# Mutations in a minibinder against a SiaC family protein

The target, a SiaC family regulatory phosphoprotein domain-containing protein: MLDIPATKTSPRIFFSEESKKLKISGESYPENTFAFFEPVFTWLNTELPNYDQVTIEVNIRYMNSSSTKCLLDIMDMLAEAAEKGSNISAIWYYDPENERSHEIALEFGEDVSIPFIIKPEDQSGQS

The starting minibinder, 63 residues long: QEERDRARRRRRAFRDAFYEAYEERMRRRGIGNGRDPDSDYYVILFLRLFRRWSRLFLAALAQ

Predicted structure:
């Protein structure tokens, strides 16, 4: 089981057994980024092989460069699982009111070898 | 399989080394990992530099 609650500086990260989705959402600038992501790396090493299908969904409003590097590490581990036969894909949400958010999604996707879908976050009814 | 695993380990080692060099450079400029209004710019810069150097690294190995 993987369910890490969000804090002011770190995203929520959880894996839904029902939908087979690994969801990462919120903001990410933890003081010790590697320590924060360590349980995620552990889950990917020990539990990811038990699944024949996983979709990672990323919805981060803000991230620093260290979090970006950790996300690249996560994507590499997912790509390894895909190479070994698991059905792996990614959905990256961006903020349509932030041009750089979309640019980050495009730039990040250039370094990801699994299917990578970029979608605007739906903000209707929000202020 | 063994060759694919070796290539993956080399890519991972390159990414780690590249990030450490990048992080040292940012630290010298006083740019930390806290919340920064210009962080989107630095993330885009990191990704573009990483991709450029990764491609050069892979091309050199193919020679």
């Amino acid at each position: 089981m993987l369910d890490i609650p969000a804090t002011k500086t770190s995203p929520r990260i959880f894996f839904s057994e029902e939908s087979k989705k690994l969801k990462i959402s919120g903001e990410s600038y933890p003081e010790n980024t590697f320590a924060f992501f360590e349980p995620v790396f552990t889950w990917l090493n020990t539990e990811l092989p038990n699944y024949d299908q996983v979709t990672i969904e990323v919805n981060i409003r803000y991230m620093n460069s260290s979090s970006t590097k950790c996300l690249l590490d996560i994507m590499d581990m997912l790509a390894e699982a895909a190479e070994k036969g698991s059905n792996i894909s990614a959905i990256w949400y961006y903020d349509p009111e932030n041009e750089r958010s979309h640019e980050i999604a495009l730039e990040f996707g250039e370094d990801v070898s699994i299917p990578f879908i970029i979608k605007p976050e739906d903000q209707s009814g929000q202020s | 399989q063994e060759e694919r695993d070796r290539a993956r380990r080399r890519r991972r080692a390159f990414r780690d080394a590249f990030y450490e060099a990048y992080e040292e450079r940012m630290r010298r400029r006083g740019i930390g990992n806290g919340r920064d209004p210009d962080s989107d710019y630095y993330v885009i810069l990191f990704l573009r530099l990483f991709r450029r150097w990764s491609r050069l690294f892979l091309a050199a190995l193919a020679q």

The target site was largely helical, with a hydrophobic centre around Leu72, Ile104 and Phe108. Binder helix 1 faced an acidic flank carrying target Asp73, Asp76, Glu80 and Glu83, while helix 2 covered the centre and reached target Glu103, Glu107, Glu110 and Asp111. The binder's connecting loop lay against target Tyr62 and Asn64.

All structures and binding effects described here were computed, not measured. Each candidate was made from the best design so far, the parent, and compared with it.

1. With leucine in place of Arg35, computed binding went down. Leucine still packed against target Tyr29 and Tyr62 but could not form the loop arginine's salt bridge to Glu27, suggesting that the charge mattered.

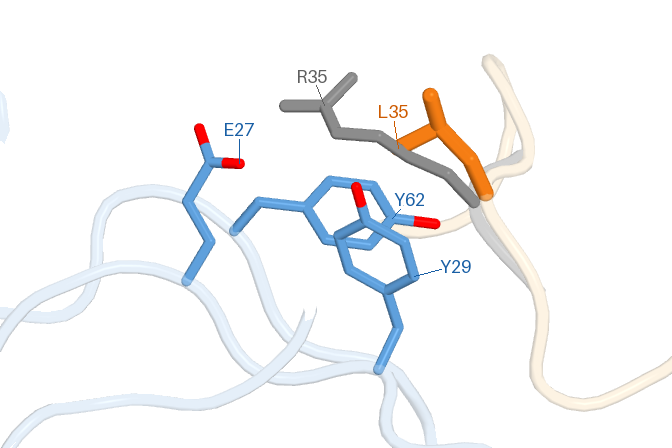
Binder Arg35 (old side chain, gray) and leucine (new, orange) are shown with target Glu27, Tyr29 and Tyr62 (blue). Here and below, any dashes link polar atoms that lie close in one sampled model; the text counts only contacts that most of the models share.

2. Leucine in place of Ser39, histidine in place of Asp40 and tryptophan in place of Arg51 sent computed binding sharply down. The original helix 2 residues had hydrogen-bonded to target Tyr62, Asn98 and Glu107, respectively. The candidate could not be placed reliably, and no single mutation could be blamed.

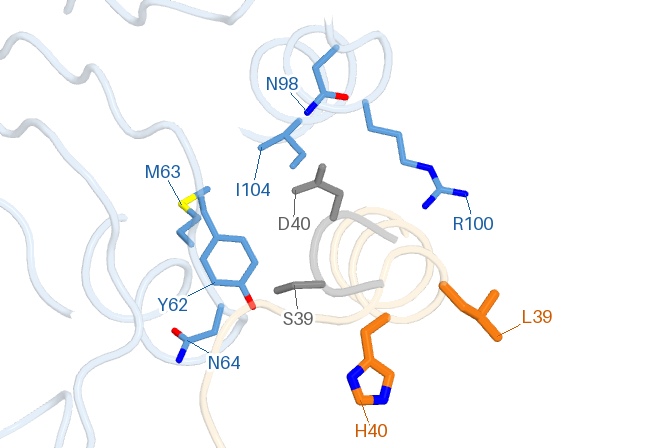
Leu39 and His40, overlaid on the parent's pose, appear with target Tyr62, Asn98 and Arg100.

3. Methionine in place of Arg35 lowered computed binding. Like leucine, it kept the packing against both target tyrosines and lost the bridge to Glu27, so a longer, flexible chain apparently could not stand in for the charge.

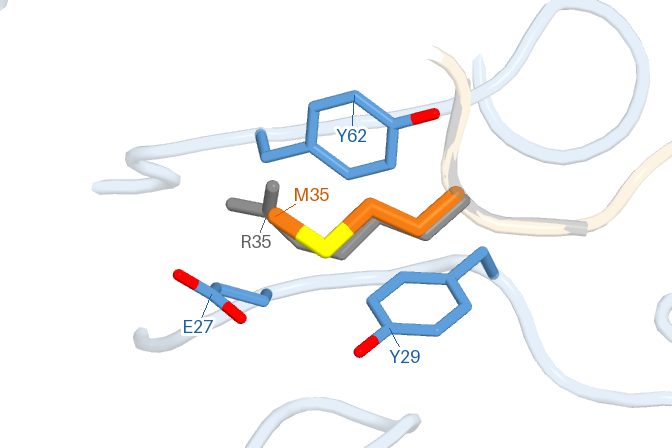
Methionine replaces Arg35 beside target Glu27, Tyr29 and Tyr62.

4. This candidate had threonine in place of Tyr19, histidine in place of Asn33 and valine in place of Arg48, and computed binding fell steeply. No dependable complex emerged. Losing Tyr19's packing on target Ser66 and Lys69, or Arg48's salt bridges to Glu103 and Glu107, may have contributed.

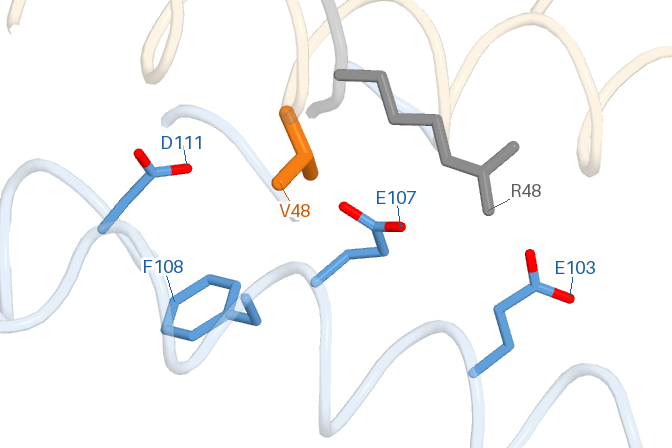
Valine replaces Arg48, overlaid on the parent's pose, near target Glu103 and Glu107.

5. With phenylalanine in place of Arg8, isoleucine in place of Arg12 and alanine in place of Arg35, computed binding went far down. The binder's position became uncertain. Arg12 had held no steady contact, but the other two arginines had paired with target Asp76, Glu83 and Glu27, which nonpolar side chains cannot do.

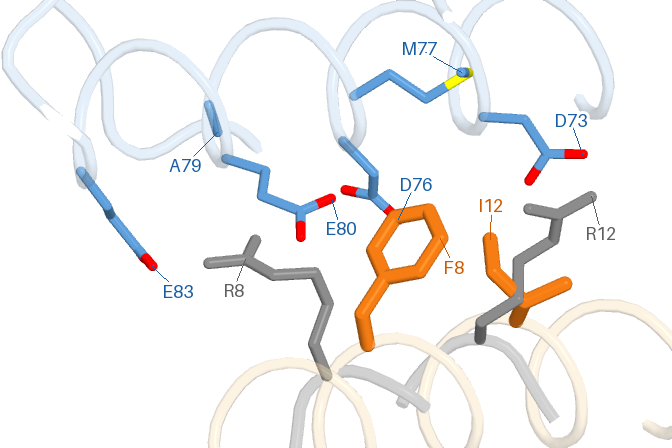
The new Phe8 and Ile12 appear with target Asp76, Glu80 and Glu83.

6. Methionine in place of Ser39 sent computed binding sharply up, and this candidate became the parent. Near the start of helix 2, serine had hydrogen-bonded to target Tyr62 and the Met63 backbone. Methionine gave up both bonds and packed against Tyr62 and Asn64, while binder Asn33 also gained packing on Asn64. Burying more surface probably outweighed two polar bonds that had to compete with water.

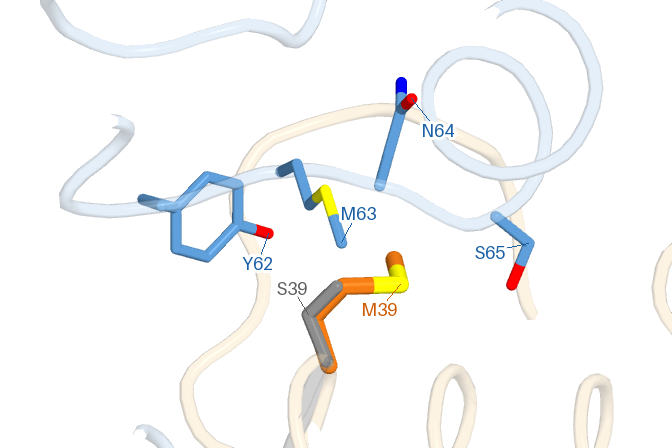
Methionine replaces Ser39 beside target Tyr62, Met63 and Asn64.

7. Asparagine in place of Arg4, glutamate in place of Arg8 and phenylalanine in place of Tyr41 brought a large drop in computed binding. Glu8 put a negative charge near target Asp76, where arginine had made a salt bridge. Repulsion was a plausible cause, though position 4 also lost target Glu83 and position 41 only grazed Arg100.

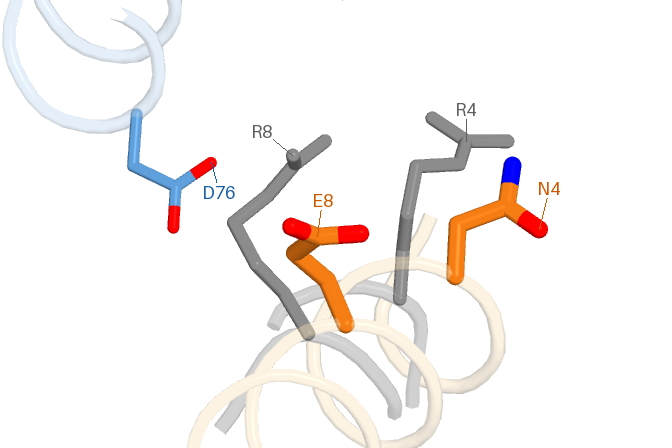
Glu8 and Asn4 appear with target Asp76, the parent overlaid on the candidate's pose.

8. With glutamate in place of Asp16, computed binding declined. Both helix 1 residues formed a salt bridge to target Lys69 and sat near the like charge of Asp73, so the contacts did not explain the difference.

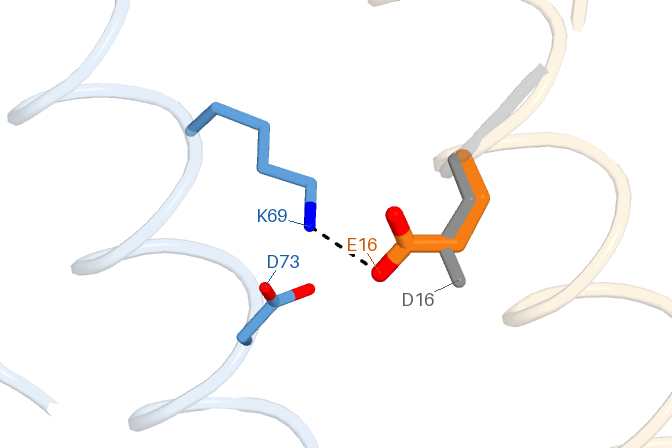
Glutamate replaces Asp16 beside target Lys69 and Asp73.

9. Asparagine in place of Tyr22 took computed binding a long way down. The helix 1 tyrosine had packed against target Ser65 and hydrogen-bonded to it, whereas asparagine hardly reached it. Polarity without the ring's length seemed insufficient, even with a new bond from binder Glu23 to that serine.

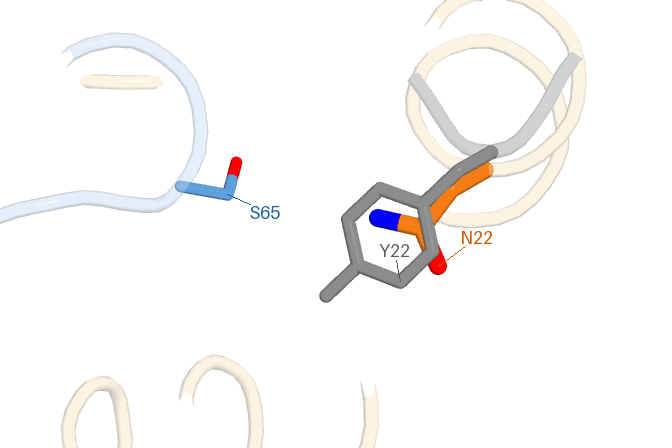
Asparagine replaces Tyr22 near target Ser65.

10. With aspartate in place of Arg8, arginine in place of Met39 and isoleucine in place of Phe50, computed binding dropped heavily. Positions 8 and 50 lost all steady contact. Arg39 gained a hydrogen bond to the backbone of target Arg61 but gave up the packing on Asn64. Any of these losses could have contributed.

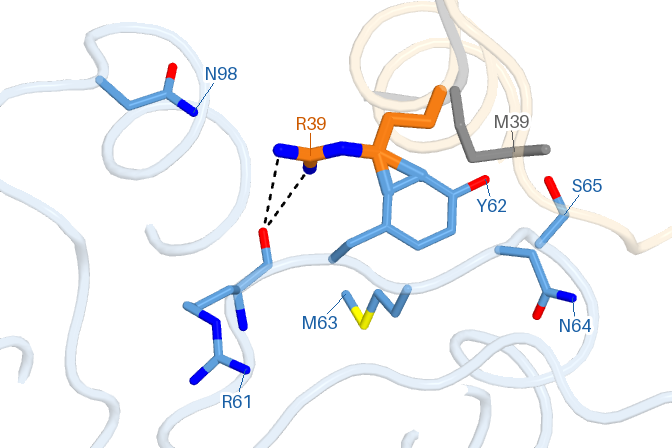
Arginine replaces Met39 near target Arg61, Tyr62 and Asn64.

11. Arginine in place of Phe50 drove computed binding far down. It made a salt bridge to target Asp111, but both it and binder Phe46 no longer packed on target Leu72. An extra charge pair was apparently a poor trade for covering the hydrophobic centre.

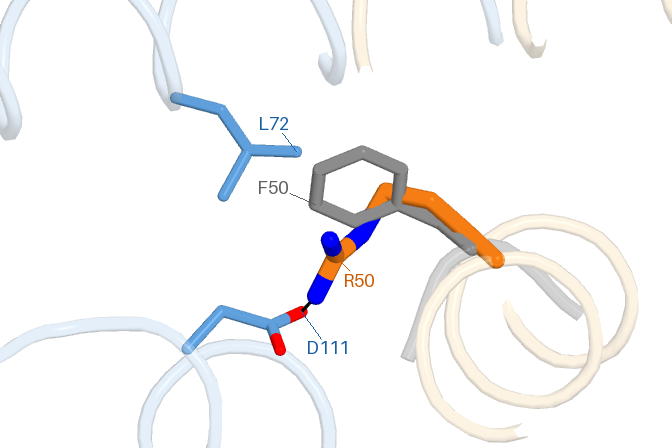
Arginine replaces Phe50 beside target Leu72 and Asp111.

12. Valine in place of Asp16, arginine in place of Tyr22 and serine in place of Arg51 greatly reduced computed binding. The old residues had made salt bridges to target Lys69 and Glu107 and a hydrogen bond to Ser65. The new complex was too uncertain to interpret.

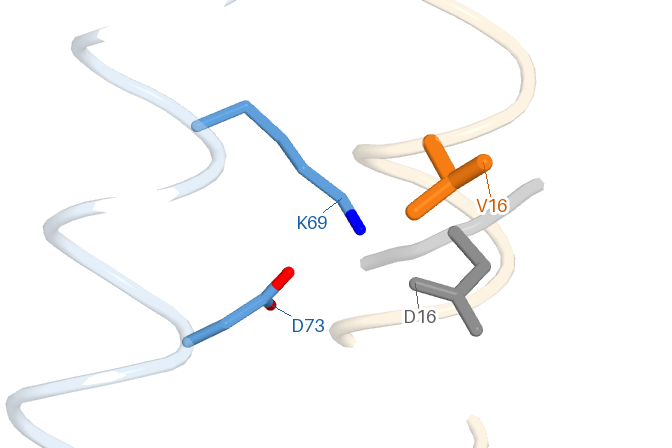
Valine replaces Asp16, overlaid on the parent's pose, near target Lys69 and Asp73.

13. With asparagine in place of Arg51, computed binding went down. A salt bridge to target Glu107 and packing on Glu110 gave way to a hydrogen bond with the Glu107 backbone. This acidic edge seemed to prefer a long, positive side chain.

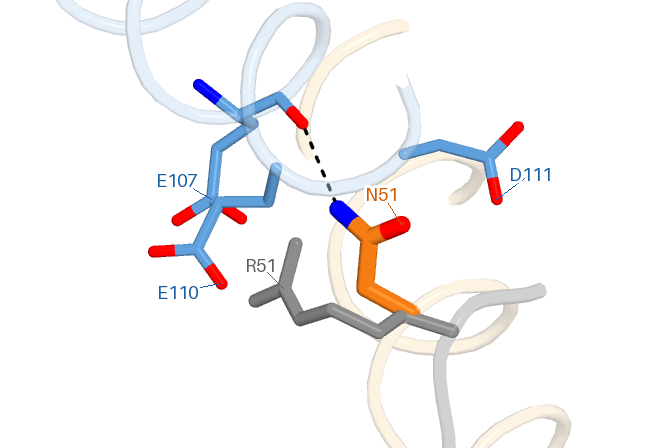
Asparagine replaces Arg51 near target Glu107, Glu110 and Asp111.

14. This candidate carried valine in place of Arg8, tyrosine in place of Arg15 and threonine in place of Tyr19; computed binding fell sharply. Helix 1 lost its salt bridges to target Asp73, Asp76 and Glu83. Thr19 still touched target Lys69, but no longer Ser65 or Ser66.

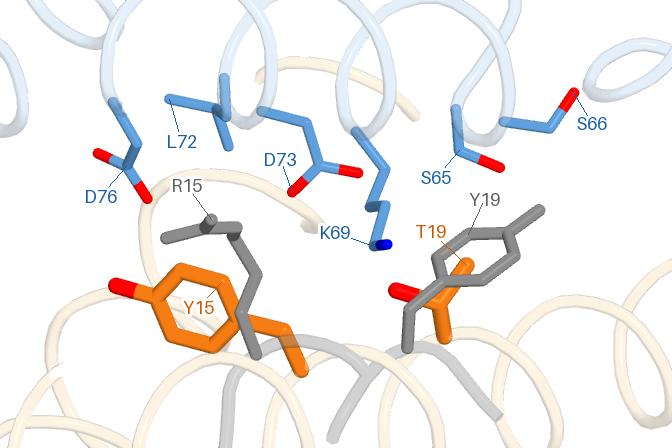
The new Tyr15 and Thr19 appear with target Ser66, Lys69, Asp73 and Asp76.

15. Phenylalanine in place of Tyr19, aspartate in place of Asn33 and proline in place of Tyr41 sent computed binding steeply down. Asp33 added hydrogen bonds to target Asn64, Ser65 and Ser66, while Phe19 kept its packing but lost a bond to the Ser66 backbone. Pro41 still touched target Arg100, but proline lacks an amide hydrogen and may have disturbed helix 2.

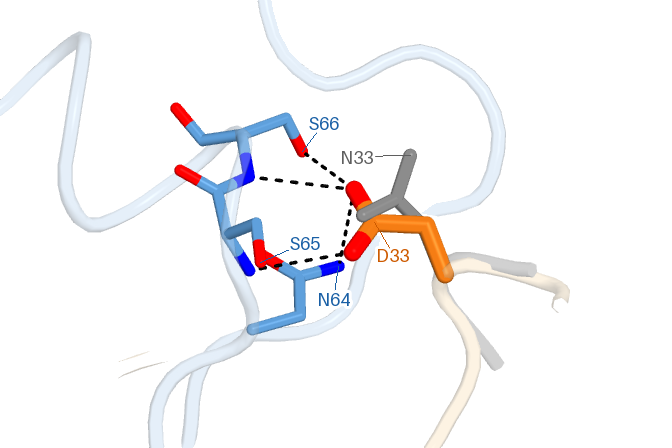
Aspartate replaces Asn33 beside target Asn64, Ser65 and Ser66.

16. With glutamate in place of Asp16, serine in place of Met39 and arginine in place of Ile44, computed binding went far down. No trustworthy pose resulted. Glu16 and Ser39 had each fared worse in single comparisons, and arginine brought a charge where isoleucine had packed against target Arg100, Glu103 and Ile104.

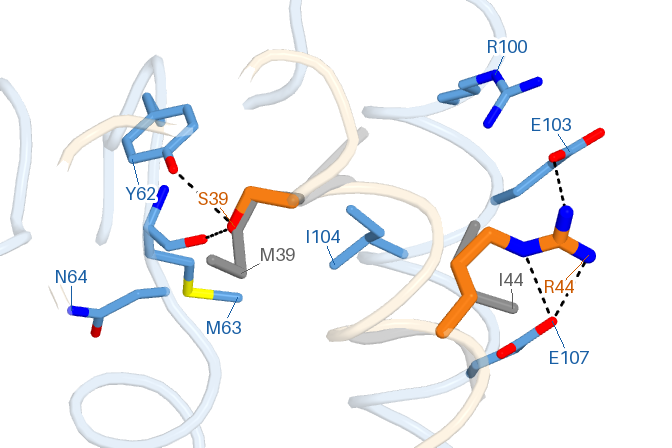
Arg44 and Ser39, overlaid on the parent's pose, appear with target Tyr62, Arg100 and Ile104.

17. Tryptophan in place of Asn33, phenylalanine in place of Tyr42 and valine in place of Arg51 cut computed binding severely. The binding geometry was unresolved. Valine could not keep the bridge to target Glu107, and tryptophan may have crowded the loop at target Asn64; Tyr42 had only brushed Ser65.

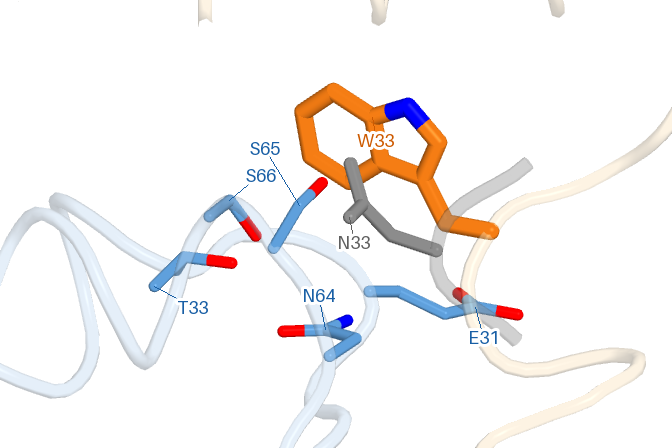
Tryptophan replaces Asn33, shown with target Asn64, Ser65 and Ser66.

18. With tryptophan in place of Arg15, computed binding plunged. Arginine had lain against target Leu72 while pairing with Asp73 and Asp76. This mutation alone left no credible pose, suggesting that a bulky neutral ring could not replace that combination of reach and charge.

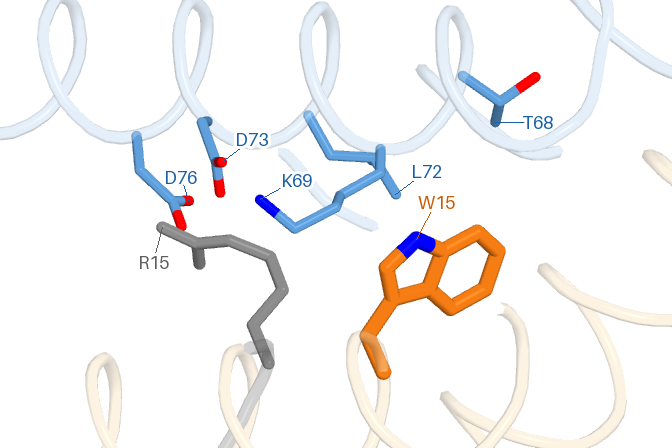
Tryptophan replaces Arg15, shown with target Leu72, Asp73 and Asp76.

19. Aspartate in place of Asn33, aspartate in place of Tyr41 and tyrosine in place of Phe50 raised computed binding, and all three were kept. Asp33 added hydrogen bonds to target Asn64, Ser65 and Ser66, Asp41 formed a salt bridge to target Arg100, and Tyr50 preserved the packing on Leu72 and Asp111. None was tested alone, and Asp33 had made the same bonds in candidate 15, so the credit belonged to the combination.

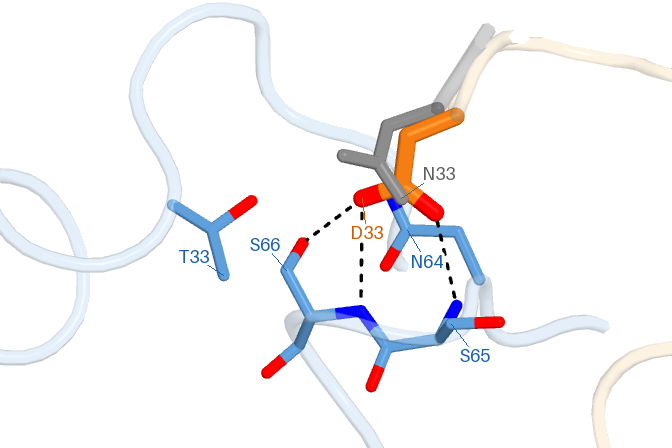
Aspartate replaces Asn33 near target Thr33, Asn64, Ser65 and Ser66.

Candidate 19 was the best overall, carrying Met39 from candidate 6 along with Asp33, Asp41 and Tyr50. Its interface was confidently predicted, and its computed binding was far above that of the starting design.

The final sequence: QEERDRARRRRRAFRDAFYEAYEERMRRRGIGDGRDPDMDDYVILFLRLYRRWSRLFLAALAQ

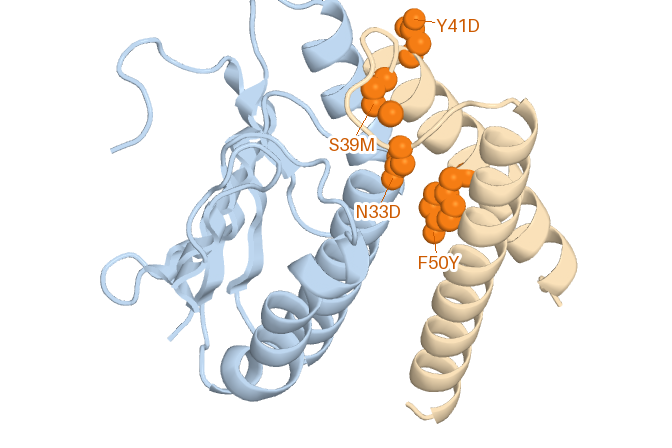
The final complex shows the target in pale blue and the binder in pale orange, with mutated side chains as orange spheres.

The predictions favored a hydrophobic middle with positive charges on either side. Binder Val43, Ile44, Phe46 and Leu47 covered the target's centre, though none was tested singly, and position 50 did best with an aromatic ring against target Leu72. Single mutations supported arginine at binder positions 15, 35 and 51, facing target Asp73 and Asp76, Glu27, and Glu107, respectively. Binder Arg8 and Arg48 made similar bridges but were changed only in combinations.

Along target Tyr62 to Ser66, the predictions favored methionine at binder position 39, the clearest single gain, and a long tyrosine at 22, with Tyr19 packing nearby. Binder aspartates at 33 and 41 suited the target's hydrogen-bond donors and Arg100, at least alongside Tyr50, and aspartate beat glutamate at 16. The predictions argued against neutralizing the bridging arginines, shortening Tyr22 or trading the ring at 50 for a charge, and, less certainly, against an acid at 8 or proline in helix 2.